The surface this binder covers has two parts: an exposed β-strand, whose backbone is available for hydrogen bonding, and a neighboring helix that presents lysine, asparagine and tyrosine side chains. It belongs to a DUF922 domain-containing protein from Winogradskyella.

Target sequence: MIRLFFALLFVTSFTFAQDKDLETFSWQEDRPLVWADFKGKPNPNTDAAALTASGISFGFSIGKTGNRITDFSTTVECLFYPSESWYKVEDADDHILKHEQLHFNITELHARMFRQQISELRASSQLKTQLNSLYKAISKASYEMQNKYDDETNHSINKEQQAAWQNYITAELKKLEAFKTQ

The starting design is a 66-residue minibinder: MRTREKYKNVGIYTKEELEEWLELDKKAGLKDYLVRKIDDGTFSVYILTEYEESPTEEELKELLAQ

Computed backbone of the complex, before any changes:
């Protein structure tokens, strides 16, 4: 009985698996984060004042003749996830918000690096392996830099380190301006 | 034959997360997807979003010559 429900669950379940029909928006230079963007429930089990949920969304298109890859293209997006991002109201201020903005900027830096690395690839039989290896490597590098940023700034408390990270990421983004999220 | 395939990454999962995801997907019916092992215990999952086929110019010429 319930085959009708399983069909609906298939649609919603599959939609959720792909979906995350969650609201997202792309990184934009002229759209700084505001606390209203952080719509998730705060986690009371951590000392963290806020969490930025962001990531690199990746897709690719491959053209073949027979079994030979002849061309490819990619889609690389740098996304913020409002429903997965949160803050504790008692801790929210401009300093913490700038700390969270830099988390998103670090994700953008890695999106730019990924686009640059993709631009150096050619269509070949190794293409899928190369793309997957690059995506894995960039995802790992982003995760590691995000953690290093929090460790060195003591989650924004070390203001000298916070300022140093801000300057560093700003400079690295400028070096990769040609690969900016559009 | 020429083909065009488009894939979208839907996530990077641990083995346990992937098993749970696949179990839910089996109950809902399967889509075409590609699983790529990244390292011990983690996997990248893509879904096929578009697929097209067309003959090459030579194949089309052969068909039109019949």
């Amino acid at each position: 009985m319930i085959r009708l429900f399983f069909a609906l669950l298939f649609v919603t379940s599959f939609t959720f698996a792909q979906d995350k029909d969650l609201e997202t928006f792309s990184w934009q230079e002229d759209r700084p984060l505001v606390w209203a963007d952080f719509k998730g429930k705060p986690n009371p089990n951590t000392d963290a004042a806020a969490l930025t949920a962001s990531g690199i969304s990746f897709g690719f298109s491959i053209g073949k003749t027979g079994n030979r890859i002849t061309d490819f293209s990619t889609t690389v997006e740098c996304l913020f996830y409002p429903s997965e991002s949160w803050y504790k109201v008692e801790d929210a201020d401009d300093h913490i918000l700038k700390h969270e903005q830099l988390h998103f900027n670090i994700t953008e830096l890695h999106a730019r690096m990924f686009r640059q690395q993709i631009s150096e690839l050619r269509a070949s039989s190794q293409l899928k392996t190369q793309l997957n290896s690059l995506y894995k490597a960039i995802s790992k590098a982003s995760y590691e830099m995000q953690n290093k940023y929090d460790d060195e700034t003591n989650h924004s408390i070390n203001k000298e380190q916070q300022a140093a990270w801000q300057n560093y990421i700003t400079a690295e983004l400028k070096k990769l301006e040609a690969f900016k999220t559009q | 034959m020429r083909t065009r395939e488009k894939y979208k990454n839907v996530g990077i999962y641990t083995k346990e997360e992937l098993e749970e995801w696949l179990e839910l997907d089996k109950k809902a019916g399967l889509k075409d997807y590609l699983v790529r092992k990244i390292d011990d215990g983690t996997f990248s999952v893509y879904i096929l979003t578009e697929y097209e086929e067309s003959p090459t110019e030579e194949e089309l010429k052969e068909l039109l010559a019949q």

All structures and binding effects described here are computed, and experiments might tell a different story.

The binder's first strand runs alongside the target's, with Met1, Thr3, Glu5, Tyr7 and Asn9 making backbone hydrogen bonds to target Gly66, Lys64, Ile62, Phe60 and Phe58, respectively. Binder Ile12, Arg36, Ile38 and Tyr46 meet the target helix. Each candidate is compared with the reference, the best design so far, which to begin with is the starting design.

The first candidate, T3V/E5D, comes out far behind in the prediction. In the reference, both first-strand residues pair with the target backbone, and binder Glu5 also forms a salt bridge with target Lys128. Aspartate keeps the charge but has less reach, while valine replaces threonine's hydroxyl with a methyl group. A weakened salt bridge is plausible, but the candidate has no reliable placement on the target, and the two changes cannot be separated.

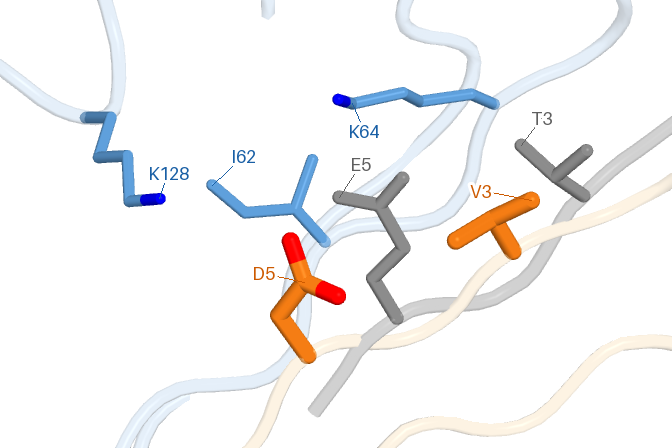
T3V/E5D near target Ile62, Lys64 and Lys128, with old side chains in gray, new ones in orange and target residues in blue. The close-ups each come from a single predicted structure, whose polar contacts are dashed; the text goes by what most predictions agree on, which may be fewer bonds.

G29W is predicted to be strongly deleterious. Binder Gly29 sits in a loop with no lasting target contact, and the candidate's bound position is uncertain, so contacts do not explain the result. Glycine allows backbone angles that other residues disfavor, and a bulky tryptophan may distort the binder's own fold.

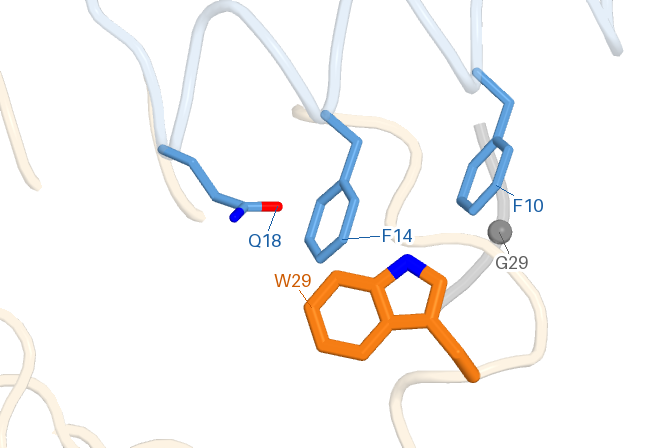
G29W, overlaid on the reference pose, with target Phe10, Phe14 and Gln18.

With K6S/K8I, the design scores below the reference. On the binder's first strand, Lys6 rests against target Ser61 and Lys8 hydrogen-bonds to target Ser57. Serine offers much less packing surface than lysine, and the isoleucine side chain cannot form hydrogen bonds. Either could matter, though the prediction yields no dependable complex in which to check.

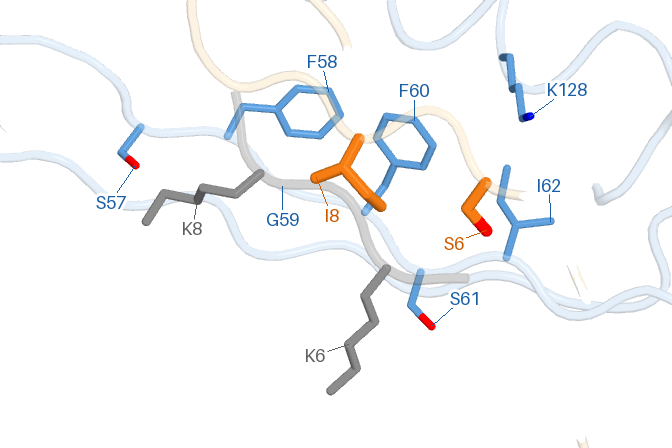
K6S/K8I, overlaid on the reference pose, with target Ser57 through Ile62 and Lys128.

The next candidate carries Y7L/I38K, and the modelled interface deteriorates. Binder Leu7 keeps the backbone bond to target Phe60 and lies against both Phe58 and Phe60. On the second strand, binder Lys38 loses the hold that isoleucine had on target Lys136, perhaps because like charges repel.

The binder also moves. Its Asn9 loses the backbone bond to target Phe58, and its Asn9 and Ile12 both leave target Tyr135. New contacts from binder Val10, Ile12 and Glu17 to target Gln18, Tyr81 and Lys20, respectively, apparently do not compensate. Neither change can be blamed alone.

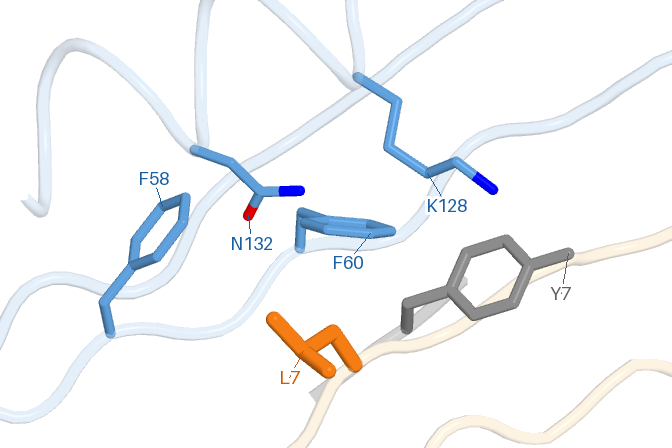
Y7L with target Phe58, Phe60, Lys128 and Asn132.

R4L is predicted to destabilize the complex. From the first strand, binder Arg4 hydrogen-bonds to target Ser61, leans on Ile62 and forms a salt bridge with Asp71. Leucine could supply nonpolar packing but neither polar interaction, which may be why this candidate finds no well-defined position.

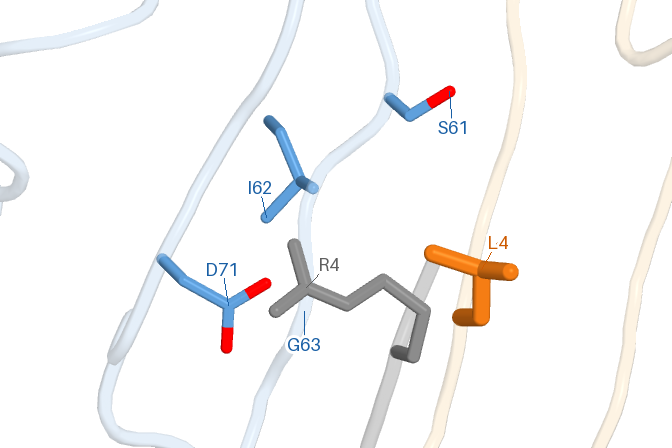
R4L with target Ser61, Ile62, Gly63 and Asp71.

E5Q/N9Q scores far below the reference. Glutamine at binder position 5 removes the charge that pairs with target Lys128. At position 9, it lengthens a side chain that sits against target Phe58 and Tyr135. The new contacts cannot be read with confidence. Both candidates that alter Glu5 so far fare badly, which suggests that its length and charge matter, but each includes a second change.

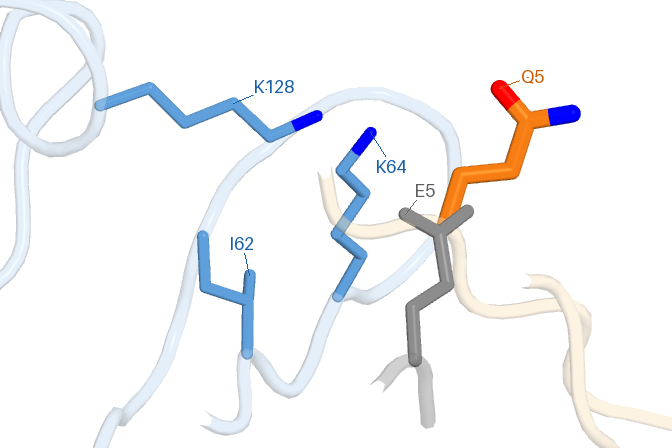
E5Q, overlaid on the reference pose, with target Ile62, Lys64 and Lys128.

I38N comes out far ahead in the prediction. Binder Ile38 touched target Lys136 and hydrogen-bonded to it through the backbone. Asparagine still lies against that lysine but now hydrogen-bonds to target Asn132, and the binder shifts, with its loop residue Asp40 gaining a salt bridge to Lys136. A small, neutral, polar side chain seems to suit this polar helix face better than isoleucine or the lysine tried earlier. I38N is carried forward in the new reference.

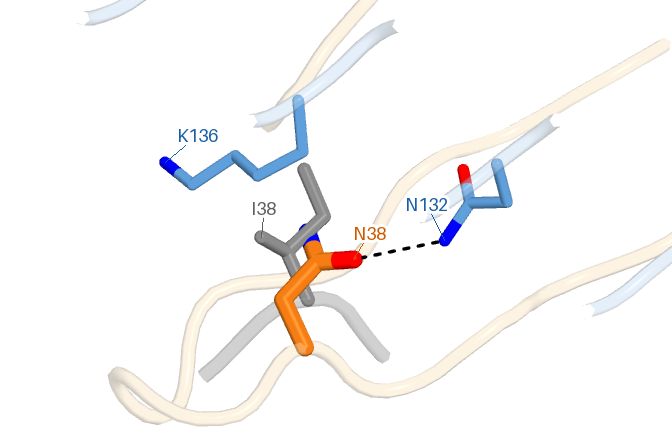
I38N with target Asn132 and Lys136.

On that background, R4T is predicted to destabilize the complex severely. Threonine can form hydrogen bonds, but it is uncharged and probably too short to replace binder Arg4's links to target Ser61 and Asp71. As with leucine, no trustworthy bound arrangement emerges.

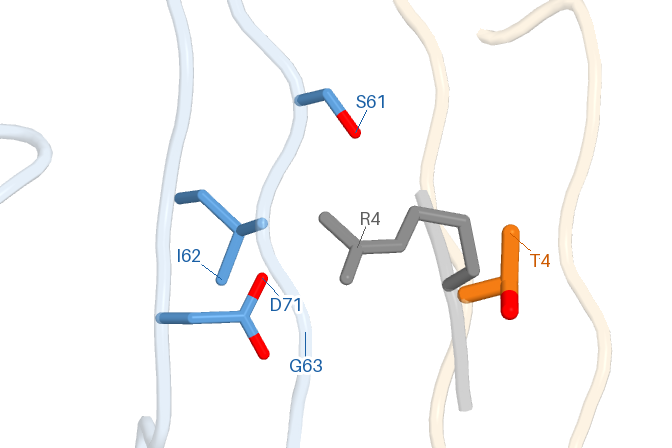
R4T, overlaid on the reference pose, with target Ser61, Ile62, Gly63 and Asp71.

The pair R4H/S44Y falls far behind in the prediction. Histidine is shorter than arginine and mostly neutral, so it is an unlikely substitute in the salt bridge to target Asp71. On the binder's third strand, Ser44 hydrogen-bonds to target Asn132, and tyrosine may crowd that spot. The candidate's placement is unresolved, as is each change's share of the loss, but the result fits the earlier evidence for arginine at position 4.

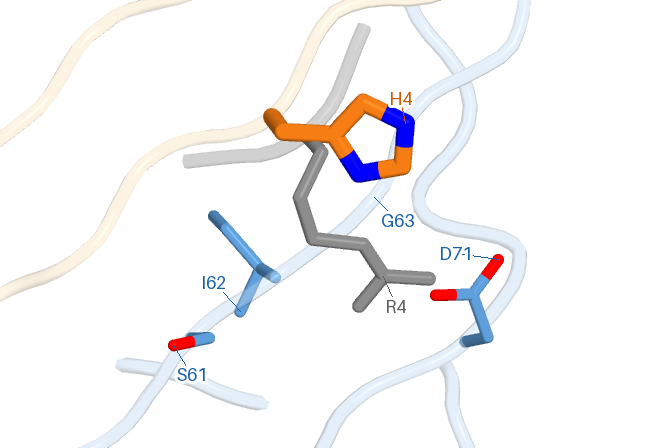
R4H with target Ser61, Ile62, Gly63 and Asp71.

V10I is predicted to be neutral. Although binder position 10 lies on the first strand, neither valine nor isoleucine engages the target consistently. The binder shifts without any clear benefit, and the reference keeps valine.

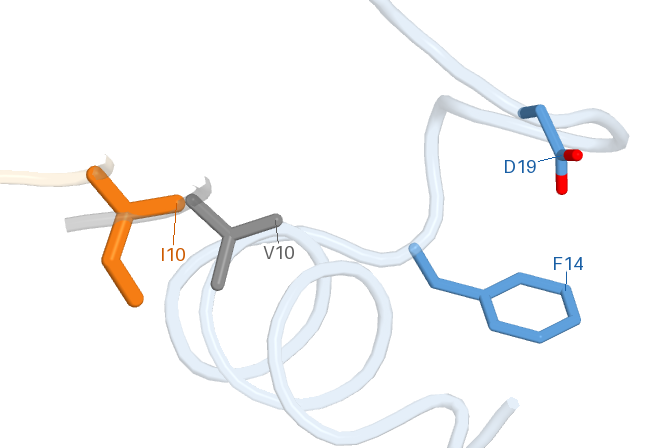
V10I with target Phe14 and Asp19.

L24I scores about level with the reference. This residue belongs to the binder's first helix and has no persistent target contact in either form. Exchanging one nonpolar side chain for its isomer appears to be tolerated here, and the change is not kept.

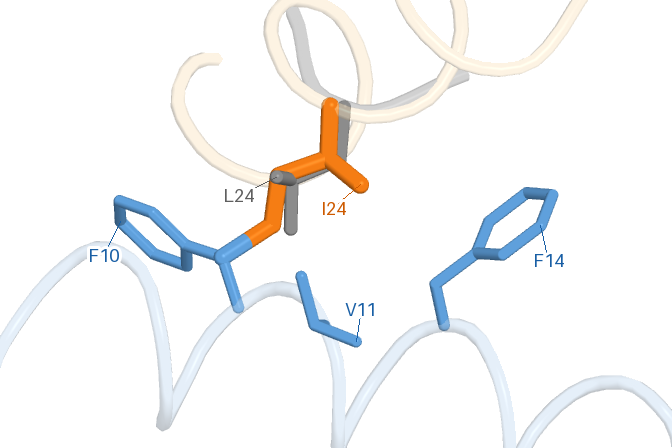
L24I, with the reference overlaid on the candidate's pose, alongside target Phe10, Val11 and Phe14.

With D25A/R36L, the modelled interface improves. Binder position 25, in the first helix, makes no regular contact with the target before or after. On the second strand, binder Leu36 rests against target Asn132, as arginine did. Leucine may preserve that packing while removing a positive charge near the target helix's lysines, and alanine may favor the binder's own helix. The contacts do not distinguish these explanations, so the credit belongs to the pair. Both changes join I38N in the reference.

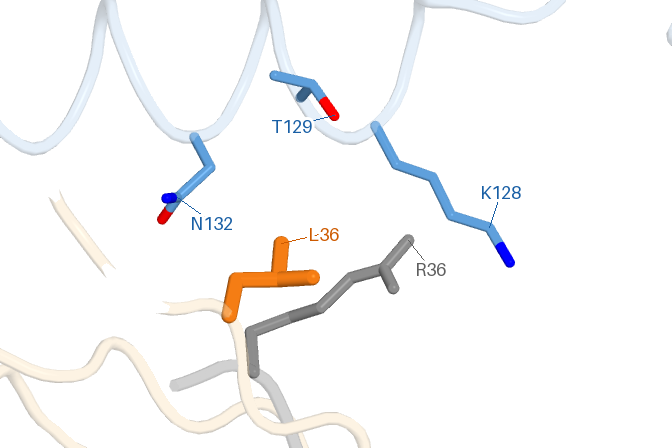
R36L with target Lys128, Thr129 and Asn132.

K6Y leaves the prediction essentially unchanged. Tyrosine takes over binder Lys6's packing against target Ser61, and binder Arg4 now presses against that serine too. A positive charge therefore seems unnecessary at position 6, at least when another large side chain fills the space. The reference retains lysine.

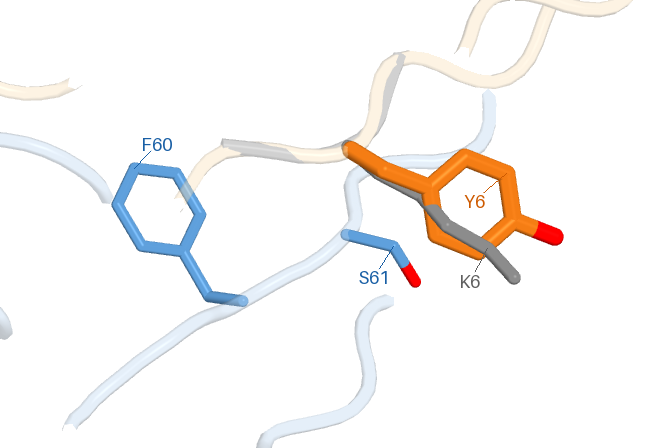
K6Y with target Phe60 and Ser61.

N9L/D32H comes out neither ahead nor behind in the prediction. The binder moves, but its Leu9 keeps asparagine's backbone bond to target Phe58 and its contact with target Tyr135, neither of which requires a side-chain amide. Binder position 32, on the second strand, has no stable target contact either way. Neither change is carried forward.

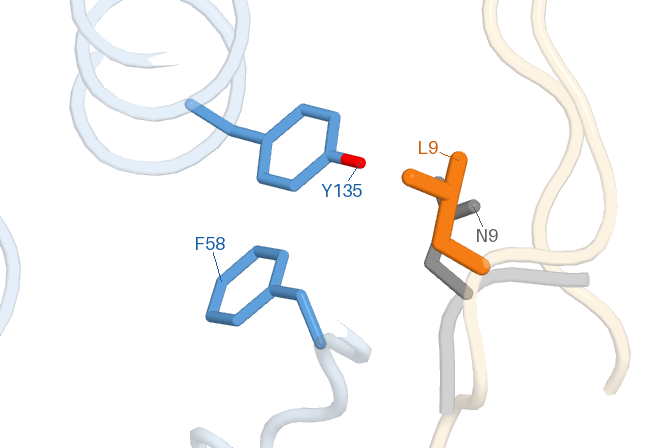
N9L with target Phe58 and Tyr135.

For L30H, the predicted effect is neutral. Binder Leu30 is a loop residue with no sustained target contact, and histidine only grazes target Val11 as the binder shifts. So slight a touch would be expected to add little, and leucine stays.

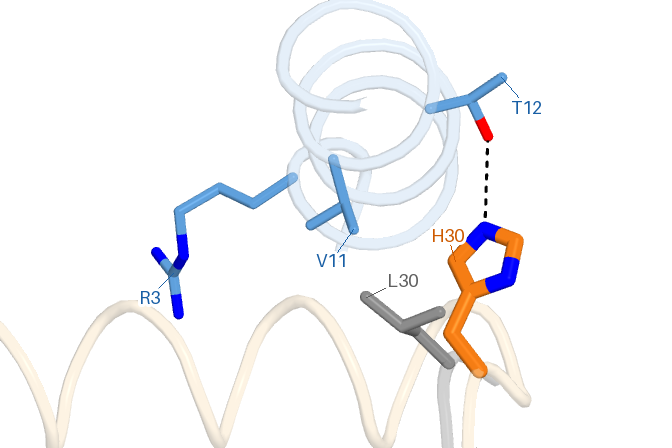
L30H with target Arg3, Val11 and Thr12.

The best design overall is D25A/R36L/I38N, which comes out far ahead of the starting design in the prediction and has a confidently modelled interface.

Its sequence: MRTREKYKNVGIYTKEELEEWLELAKKAGLKDYLVLKNDDGTFSVYILTEYEESPTEEELKELLAQ

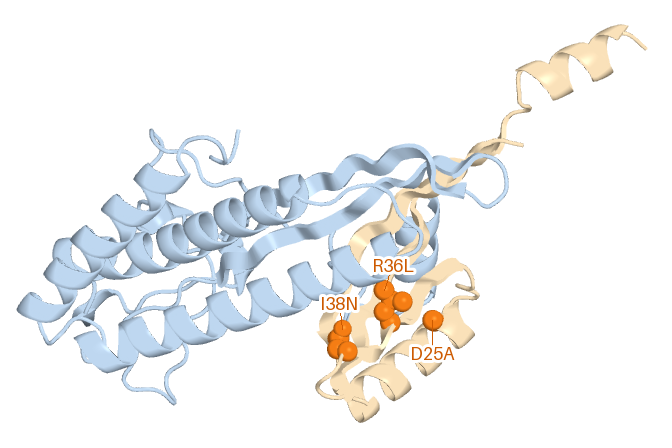
The whole final complex, with the target in pale blue, the binder in pale orange and the side chains changed by D25A/R36L/I38N as orange spheres.

Against this target, the predictions favor a binder that pairs its backbone with the target from Phe58 to Gly66 and supports that pairing with long charged side chains. The clearest case is binder Arg4, opposite target Asp71. Binder Glu5, opposite target Lys128, also looks important, though the evidence comes only from paired changes. Binder Tyr7 and Tyr46 cover the phenylalanines of the target strand, while binder Asn9 and Ile12 rest on target Tyr135. There is some latitude along this strand, with tyrosine tolerated at binder position 6, isoleucine at 10 and, alongside D32H, leucine at 9.

Facing the target helix, the predictions favor small polar groups and a complementary charge: binder Asn38 and Ser44 hydrogen-bond to target Asn132, binder Leu36 lies against it, and binder Asp40 pairs with target Lys136. They argue against replacing binder Arg4 with a shorter, uncharged residue or putting tryptophan in place of Gly29. With less certainty, because the changes come in pairs, they also disfavor shortening or neutralizing binder Glu5, trading Lys6 and Lys8 for serine and isoleucine, placing a positive charge at position 38, and adding bulk at position 44.